Antibody variants against a YdhG-like domain-containing protein

The surface covered by this antibody Fv lay on a YdhG-like domain-containing protein from Micrococcales. It comprised one face of a helix near the N terminus, a short piece of strand and several neighbouring loops, with hydrophobic side chains set among charged ones. Every structure and binding outcome here came from computation, not experiment.

Target sequence: MTNRSAEVDAFMAALDHPRAALVQQIRLAILTAEPKVTERIKWNAPSFCRDGVDRVTFNLRPADRVHLIFHRGSTARQDPAPFHFEDSTGLLVKITEERGQVTFFDADAVRAGKASLLALVHAWIRA

Starting Fv: VH: EVQLVQSGAEVKKPGESLKISCKGSGYTFIKRLIGWVRQMPGKGLEWMGMINPAISKTYYSEKFKVQVTISADKSISTAYLQWSSLKASDTAMYYCARPKQQGISALAYWGQGTLVTVSS VL: DIVMTQTPLSLSVTPGQPASISCRSSQSVEYDGGKYVLHWYLQKPGQSPQLLIYEASKRASGVPDRFSGSGSGTDFTLKISRVEAEDVGVYYCMQTDEETLTFGQGTKVEIK

Modelled complex:
């Protein structure tokens, strides 16, 4: 796939995380579903970009889960126009108006939720 | 026991190059970021940047990104801070520091410091 | 860059009395729904900095319980319930919210 990054591959090879295999599975699923998405290392984790802006980034600090942060990039304005996003999947837990999170604790949760996650990513990066 | 051991003090003249080092031990070197912090005489702490040794990816403070080069040699578990042409204003104490966690986090482990003196 | 502003910049404390240091960030350092990537350091005279408090309120290993951190959003406080002679030095707050890290200016704590 043309949107896969050698930098992120090297990062994943050095990753010491109990859920690393699930992180890799989700990473590749997103890249396959969204061919125009690019990836890089941001916040020392794999991050998915649309139009040069990071939109979905793994949070690797918790060891007991796969954790994704949905956001509008690190350059969010202090006085932005109101942002409103309706999540039809039920996966997104809001942190702020412009940030949300998705959590999978194990492989069964990933299996059950992957299709919904891809739908959420599709809608989020276009919002 | 995590340890960061820095190279010794340096006395240099303006225009000279310099490369100082920070050797990490007691952990797997490529599994943690390592960074550099400047402290000018009588002044506070300034973060300069850091490197992920596994992928040679560097993160620089905007102030320092054209002034210094951060690098690492993972085969000897060592990070470097390098100047191509020193200025008198580079006189400072330089610390290396490692985050608590694999990602960007609190700087929990610190080297002993390397004093760099640049004078005519 | 996120600017970190400490107050006061200096304080003299009678041994056994409390001390309080404030740190304000130019934007929120909330990371992950109620987690704050704001940390506190002490640099004793002639020493390297040492981590005291991480993530606003968690004490680092070996740090006495007279040190506590609190706050949220942009406003954070380090408290020393009873200052001891060994607590002399410069205290810094620091954020790790973005890929750029920034320190506050420092607060010098002295015994009077």
């Amino acid at each position: 796939m043309t949107n896969r990054s050698a930098e992120v591959d090297a990062f994943m090879a050095a990753l010491d995380h109990p859920r690393a295999a699930l992180v890799q599975q989700i990473r590749l699923a997103i890249l396959t579903a969204e061919p125009k998405v690019t990836e890089r290392i941001k916040w020392n984790a794999p991050s998915f970009c649309r139009d040069g802006v990071d939109r979905v980034t793994f949070n690797l600090r918790p060891a007991d889960r796969v954790h994704l942060i949905f956001h509008r990039g690190s350059t969010a304005r202090q006085d932005p126009a109101p942002f409103h996003f309706e999540d039809s999947t039920g996966l997104l837990v809001k942190i702020t108006e412009e940030r949300g999170q998705v959590t999978f604790f194990d492989a069964d949760a990933v299996r059950a939720g992957k299709a919904s996650l891809l739908a959420l990513v599709h809608a989020w990066i276009r919002a | 026991e995590v340890q960061l051991v820095q190279s010794g003090a340096e006395v240099k003249k303006p225009g000279e190059s310099l490369k100082i080092s920070c050797k990490g031990s007691g952990y797997t070197f490529i599994k943690r970021l390592i960074g550099w912090v400047r402290q000018m005489p009588g002044k506070g702490l300034e973060w300069m940047g850091m490197i992920n040794p596994a992928i040679s990816k560097t993160y620089y403070s905007e102030k320092f990104k054209v002034q210094v080069t951060i690098s690492a040699d993972k085969s000897i578990s060592t990070a470097y801070l390098q100047w191509s042409s020193l200025k008198a204003s580079d006189t400072a104490m330089y610390y290396c520091a490692r985050p608590k966690q694999q990602g960007i986090s609190a700087l929990a482990y610190w080297g002993q410091g390397t004093l760099v003196t640049v004078s005519s | 860059d996120i600017v970190m502003t400490q107050t006061p910049l200096s304080l003299s404390v009678t041994p056994g009395q409390p001390a309080s240091i404030s740190c304000r960030s130019s934007q929120s350092v909330e990371y992950d729904g109620g987690k704050y990537v704001l940390h506190w350091y002490l640099q004793k005279p002639g020493q390297s900095p040492q981590l005291l408090i991480y993530e606003a309120s968690k004490r680092a290993s070996g740090v006495p319980d007279r040190f506590s951190g609190s706050g949220s959003g942009t406003d954070f406080t380090l408290k020393i319930s009873r200052v001891e002679a060994e607590d002399v030095g410069v205290y810094y707050c620091m954020q790790t919210d973005e890929e750029t890290l920034t320190f506050g200016q420092g607060t010098k704590v002295e015994i009077k």

Numbering is sequential along each chain, and antibody residues are marked HC for the heavy chain or LC for the light chain. At the start, the HC loops reached the target's helix at E7, A10 and F11, the following loop at L15 and D16, and the stretch from I41 to N44. Both chains met target W43 and R61. Each mutant was made from, and compared with, the best design so far, called the reference.

1. HC A54S weakened predicted binding. This CDR-H2 alanine had only grazed target A14 on the helix, and the mutant could not be placed on the target with confidence. A hydroxyl may have been a poor neighbour for a nonpolar methyl group, but so faint a contact did not fully explain the result. The starting design remained the reference.

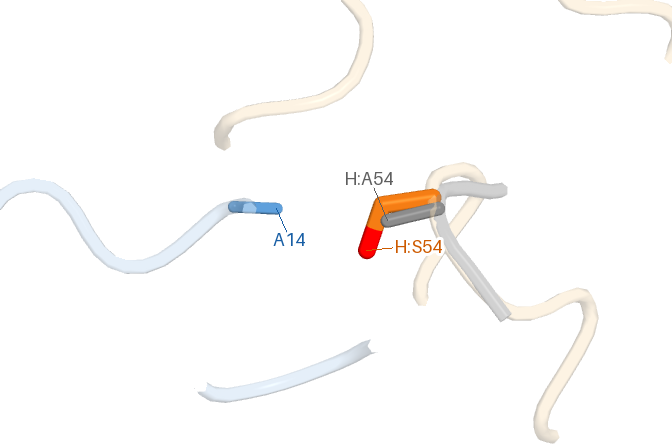
HC A54S beside target A14, with the old side chain in gray, the new one in orange and the target in blue. Dashes in these pictures mark polar contacts in a single prediction; the text counts only contacts that most of the models share.

2. LC D32Y made the antibody less likely to bind, by the model. In CDR-L1, the aspartate had made marginal contact with target H67, I95 and Q101, whereas the mutant had no dependable pose. Tyrosine both removed a negative charge and added a large ring, and this mutant alone could not separate the two effects.

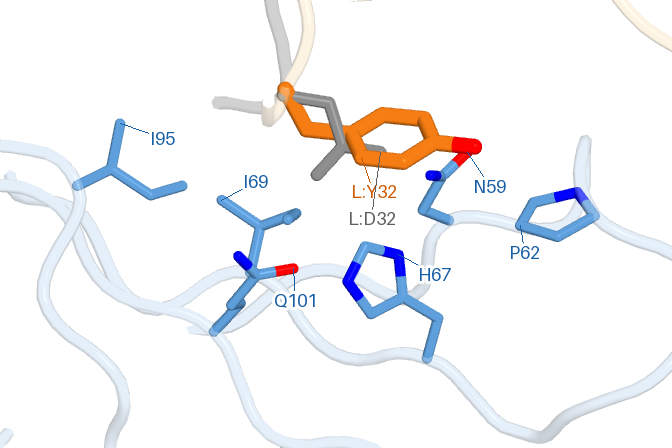
LC D32Y among target N59, P62, H67, I69, I95 and Q101.

3. With HC I55T, the modelled interface deteriorated. The CDR-H2 isoleucine had rested against target E7, A10 and F11, covering part of the helix face. Threonine is also beta-branched, but it is shorter and more polar. Its contacts were uncertain, so the loss of hydrophobic cover over the helix was a plausible inference only.

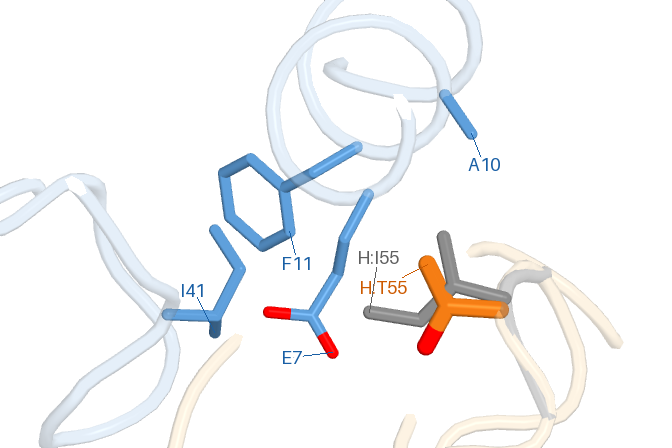
HC I55T laid onto the earlier design's pose, with target E7, A10, F11 and I41.

4. LC E99W reduced predicted binding. The glutamate, in CDR-L3, had lain against target W43 and formed a hydrogen bond to its backbone. No reliable arrangement emerged for the mutant. Although two tryptophans can stack, an indole cannot replace a carboxylate as a hydrogen-bond acceptor, and its bulk may also have been hard to accommodate.

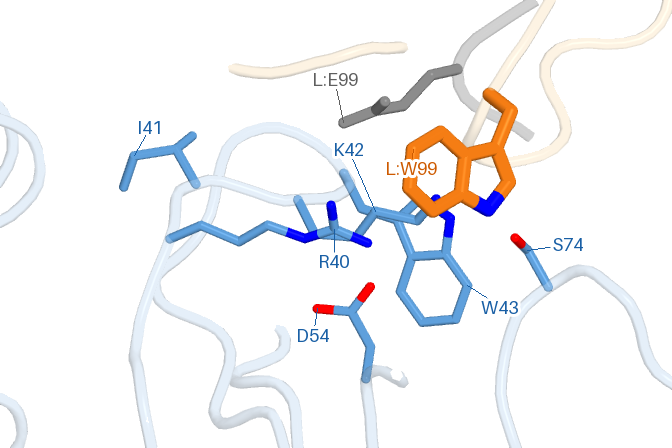
LC E99W on the earlier design's pose, near target R40, I41, K42 and W43.

5. Predicted binding was weaker with LC D32H. The aspartate's glancing contacts with target H67, I95 and Q101 gave way to a poorly defined complex. Histidine is smaller than tyrosine and can donate or accept hydrogen bonds, but it still put a ring in place of a short acid. Polarity alone appeared insufficient here.

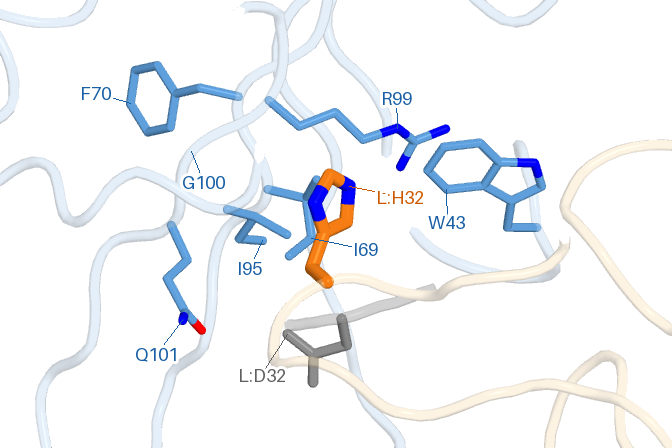
LC D32H overlaid on the earlier design's pose, with target residues including W43, I69, I95 and Q101.

6. LC D32V also left the antibody less likely to bind, by the model. A compact hydrophobic side chain might have suited target I95, which the aspartate had brushed, yet the mutant found no convincing position on the target. Because valine is close to aspartate in size, bulk alone became an unlikely explanation at this position.

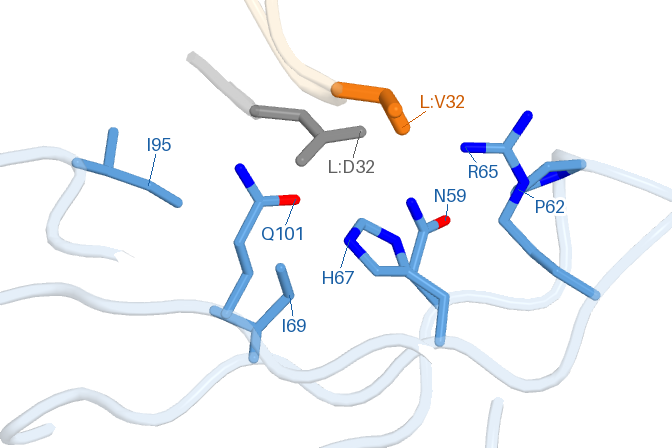
LC D32V with target N59, P62, R65, H67, I69, I95 and Q101.

7. For HC K57Y, predicted binding was reduced. The CDR-H2 lysine had leaned on target I41 in the strand, while the tyrosine's contacts could not be established. Lysine offers a flexible hydrocarbon stem with a charged tip. A rigid, neutral ring may have fitted less well, or forfeited an attraction to nearby target E7.

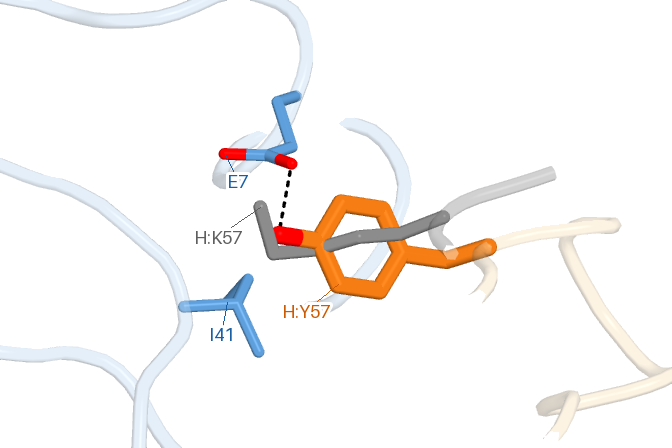
HC K57Y next to target E7 and I41.

8. LC D32T caused the modelled interface to deteriorate. No trustworthy pose showed what replaced the aspartate's light contacts with target H67, I95 and Q101. Tyrosine, histidine, valine and now the small, polar threonine had all fallen short. Each removed the carboxylate, which suggested that negative charge mattered here more than the sparse contacts implied.

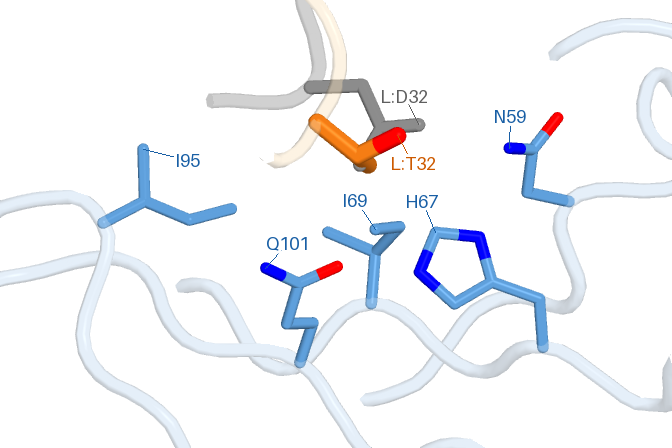
LC D32T among target N59, H67, I69, I95 and Q101.

9. HC K57N gave weaker predicted binding. Asparagine lacks the long stem that lysine could lay against target I41, and the mutant's placement was again uncertain. Since both a large and a small neutral residue had fared worse, the position probably benefited from lysine's flexible reach, its positive charge or both. The reference was still the starting design.

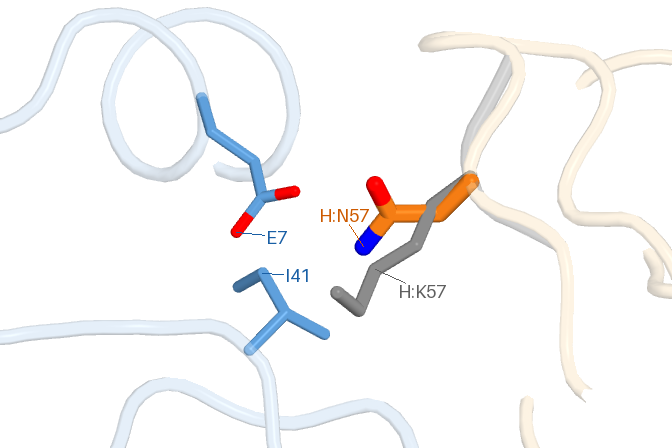
HC K57N laid onto the earlier design's pose, beside target E7 and I41.

10. HC Q102Y gave stronger predicted binding. In CDR-H3, the glutamine had touched target L15 and made a backbone hydrogen bond to target N44. The tyrosine lay against target L15, D16, H17 and L60 and formed a hydrogen bond to the backbone of that leucine, though the bond to N44 was gone. A broad ring tipped with a hydroxyl seemed well suited to spanning these two target loops. This mutant became the reference.

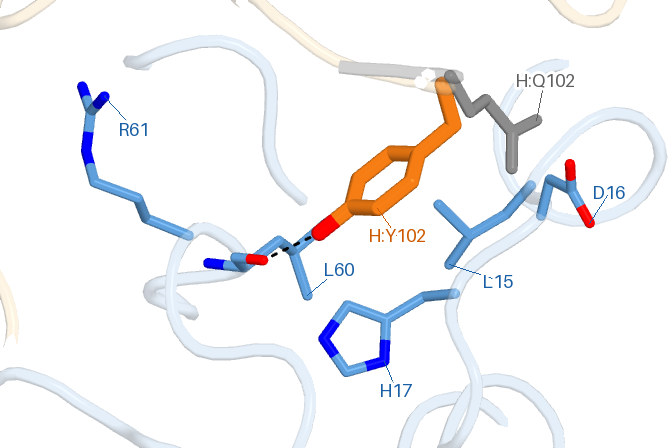
HC Q102Y with target L15, D16, H17, L60 and R61, the earlier binder laid onto the mutant's pose.

11. With HC Y102R, the antibody was far less likely to bind, by the model. Where tyrosine had fitted among target L15, D16, H17 and L60, arginine yielded no well-defined complex. It is long and could in principle have paired with target D16, but reach and complementary charge apparently could not stand in for the phenol ring.

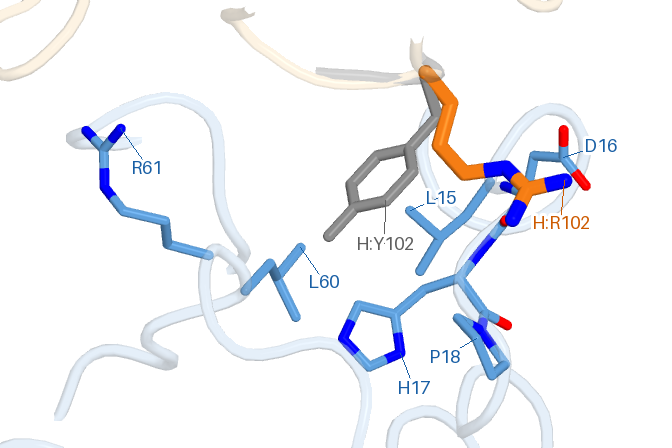
HC Y102R on the earlier design's pose, with target L15, D16, H17, P18, L60 and R61.

12. HC Y102N reduced predicted binding. The mutant could not be positioned reliably, leaving its contacts unknown. Asparagine can form hydrogen bonds, but it was probably too short to reach the backbone of target L60 while also covering target L15 to H17, as tyrosine had done. The tyrosine was kept.

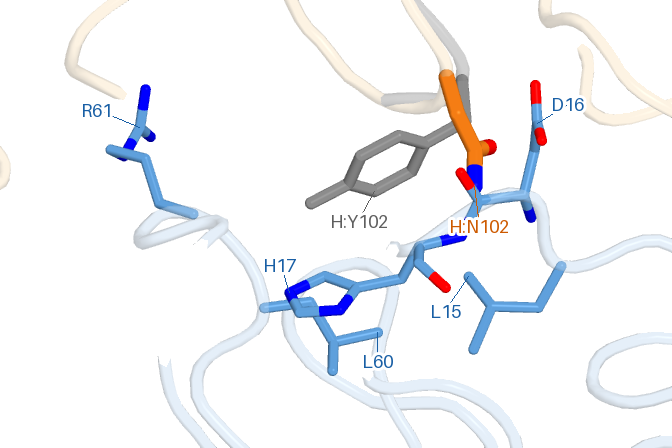
HC Y102N overlaid on the earlier design's pose, near target L15, D16, H17, L60 and R61.

13. Predicted binding improved with LC G33E. Neither the glycine nor the glutamate made a persistent contact with the target, so the contacts did not explain the gain. Replacing glycine may have restricted the motion of CDR-L1, or the added negative charge may have acted at a distance on the target's arginines. The mutation was carried forward alongside HC Q102Y.

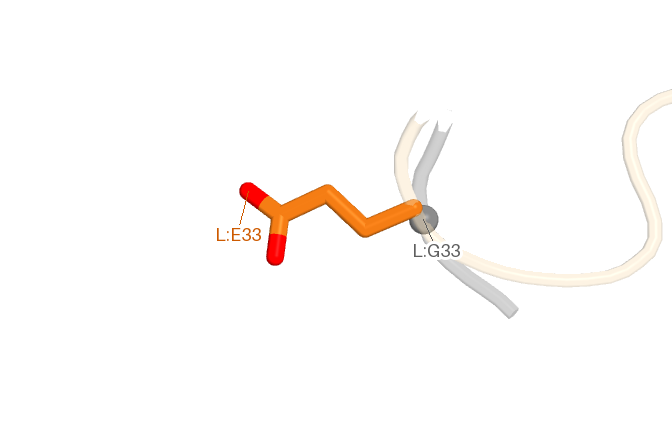
LC G33E, the earlier binder laid onto the mutant's pose, with no target residue close enough to be drawn.

14. HC I104F improved the modelled interface. In the reference, this CDR-H3 isoleucine had rested on target N44. Phenylalanine kept that contact and added a backbone hydrogen bond to target R61, a bond also seen in the starting design. Elsewhere, HC Y102 regained a contact with target D16 that had lapsed, and LC Y31 lost one with target P62. The larger side chain may therefore have helped by adjusting how the loop sat. This mutant became the reference.

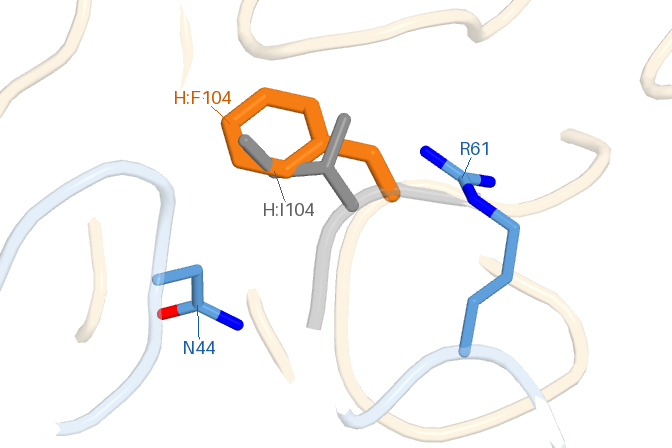
HC I104F beside target N44 and R61.

15. LC V37D made the antibody more likely to bind, by the model. The CDR-L1 valine had lain against target R61 without offering anything to its charge. Aspartate preserved the contact and formed a salt bridge, while LC E55 in CDR-L2 gained its own bridge to the same arginine and LC E98 settled against target W43. In exchange, HC F104 lost its contact with target N44, and both HC F104 and LC T96 lost backbone hydrogen bonds to target R61. Pairing the arginine with carboxylates apparently outweighed those losses, and the mutation joined the reference.

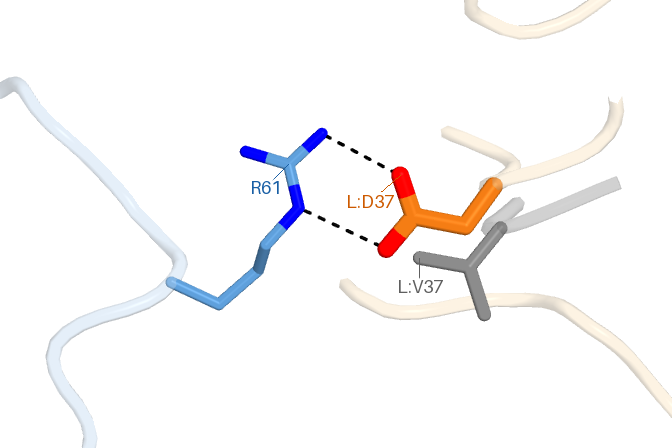
LC V37D next to target R61.

16. Predicted binding was much weaker with HC Y102V. The tyrosine had contacted target D16, H17 and L60, with hydrogen bonds to the histidine and to the leucine's backbone. Valine retained only the contact with target D16, and a gained contact between HC L33 and target N44 did not compensate. Together with the glutamine, arginine and asparagine results, this suggested that the site favored a large aromatic side chain with a polar tip, although no mutant separated the ring's contribution from the hydroxyl's.

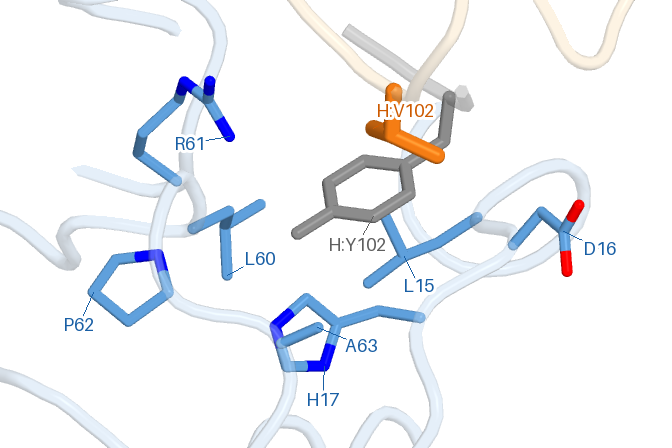
HC Y102V among target L15, D16, H17, L60, R61, P62 and A63.

17. HC Y59I left predicted binding essentially unchanged. The CDR-H2 tyrosine had formed a hydrogen bond to target N44, whereas isoleucine made no lasting contact. Meanwhile, HC K57 gained a salt bridge with target E7 and a hydrogen bond to the backbone of target I41, which may have offset the loss. With no clear advantage in the mutant, the reference kept its tyrosine.

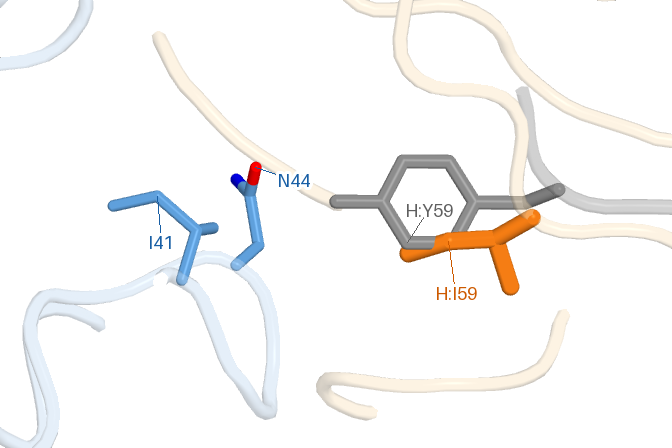
HC Y59I with target I41 and N44.

The best design of the series was mutant 15, which carried HC Q102Y/I104F and LC G33E/V37D. Its predicted binding was far stronger than that of the starting design, and its interface was modelled with confidence.

Final Fv: VH: EVQLVQSGAEVKKPGESLKISCKGSGYTFIKRLIGWVRQMPGKGLEWMGMINPAISKTYYSEKFKVQVTISADKSISTAYLQWSSLKASDTAMYYCARPKQYGFSALAYWGQGTLVTVSS VL: DIVMTQTPLSLSVTPGQPASISCRSSQSVEYDEGKYDLHWYLQKPGQSPQLLIYEASKRASGVPDRFSGSGSGTDFTLKISRVEAEDVGVYYCMQTDEETLTFGQGTKVEIK

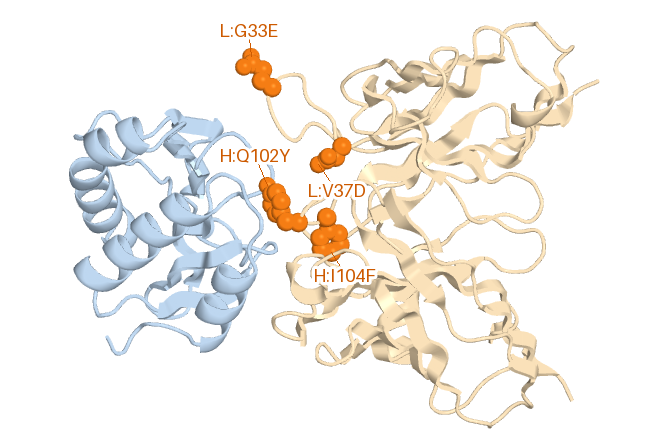
The whole final complex, with the target in pale blue, the binder in pale orange and the side chains that differ from the start as orange spheres.

Against this target, the predictions favored tyrosine at HC 102, lying against target D16, H17 and L60 and forming hydrogen bonds there. They also favored acidic LC residues facing the target's arginines. In the final model, LC D37 and LC E55 paired with target R61, supported by packing from LC Y31 and a hydrogen bond from HC Q101. LC D32 paired with target R65, consistent with the poor showing of every replacement tried there. Phenylalanine at HC 104 and glutamate at LC 33 were preferred too, perhaps indirectly, since neither held a steady target contact in the final model.

Around these positions, the model favored a hydrophobic isoleucine at HC 55 against the target's helix, a long, positive lysine at HC 57 beside target I41, and a glutamate at LC 99 to hydrogen-bond to the backbone of target W43. HC I30 against target A14, and HC K31 and HC R32 at target D16, also formed part of the interface but were never varied. HC 59 tolerated either tyrosine or isoleucine. The changes to avoid, by these predictions, were replacing the tyrosine at HC 102, removing the acids at LC 32 or LC 99, putting a neutral residue at HC 57, and introducing small hydroxyl side chains at HC 54 or HC 55, where the antibody met the helix.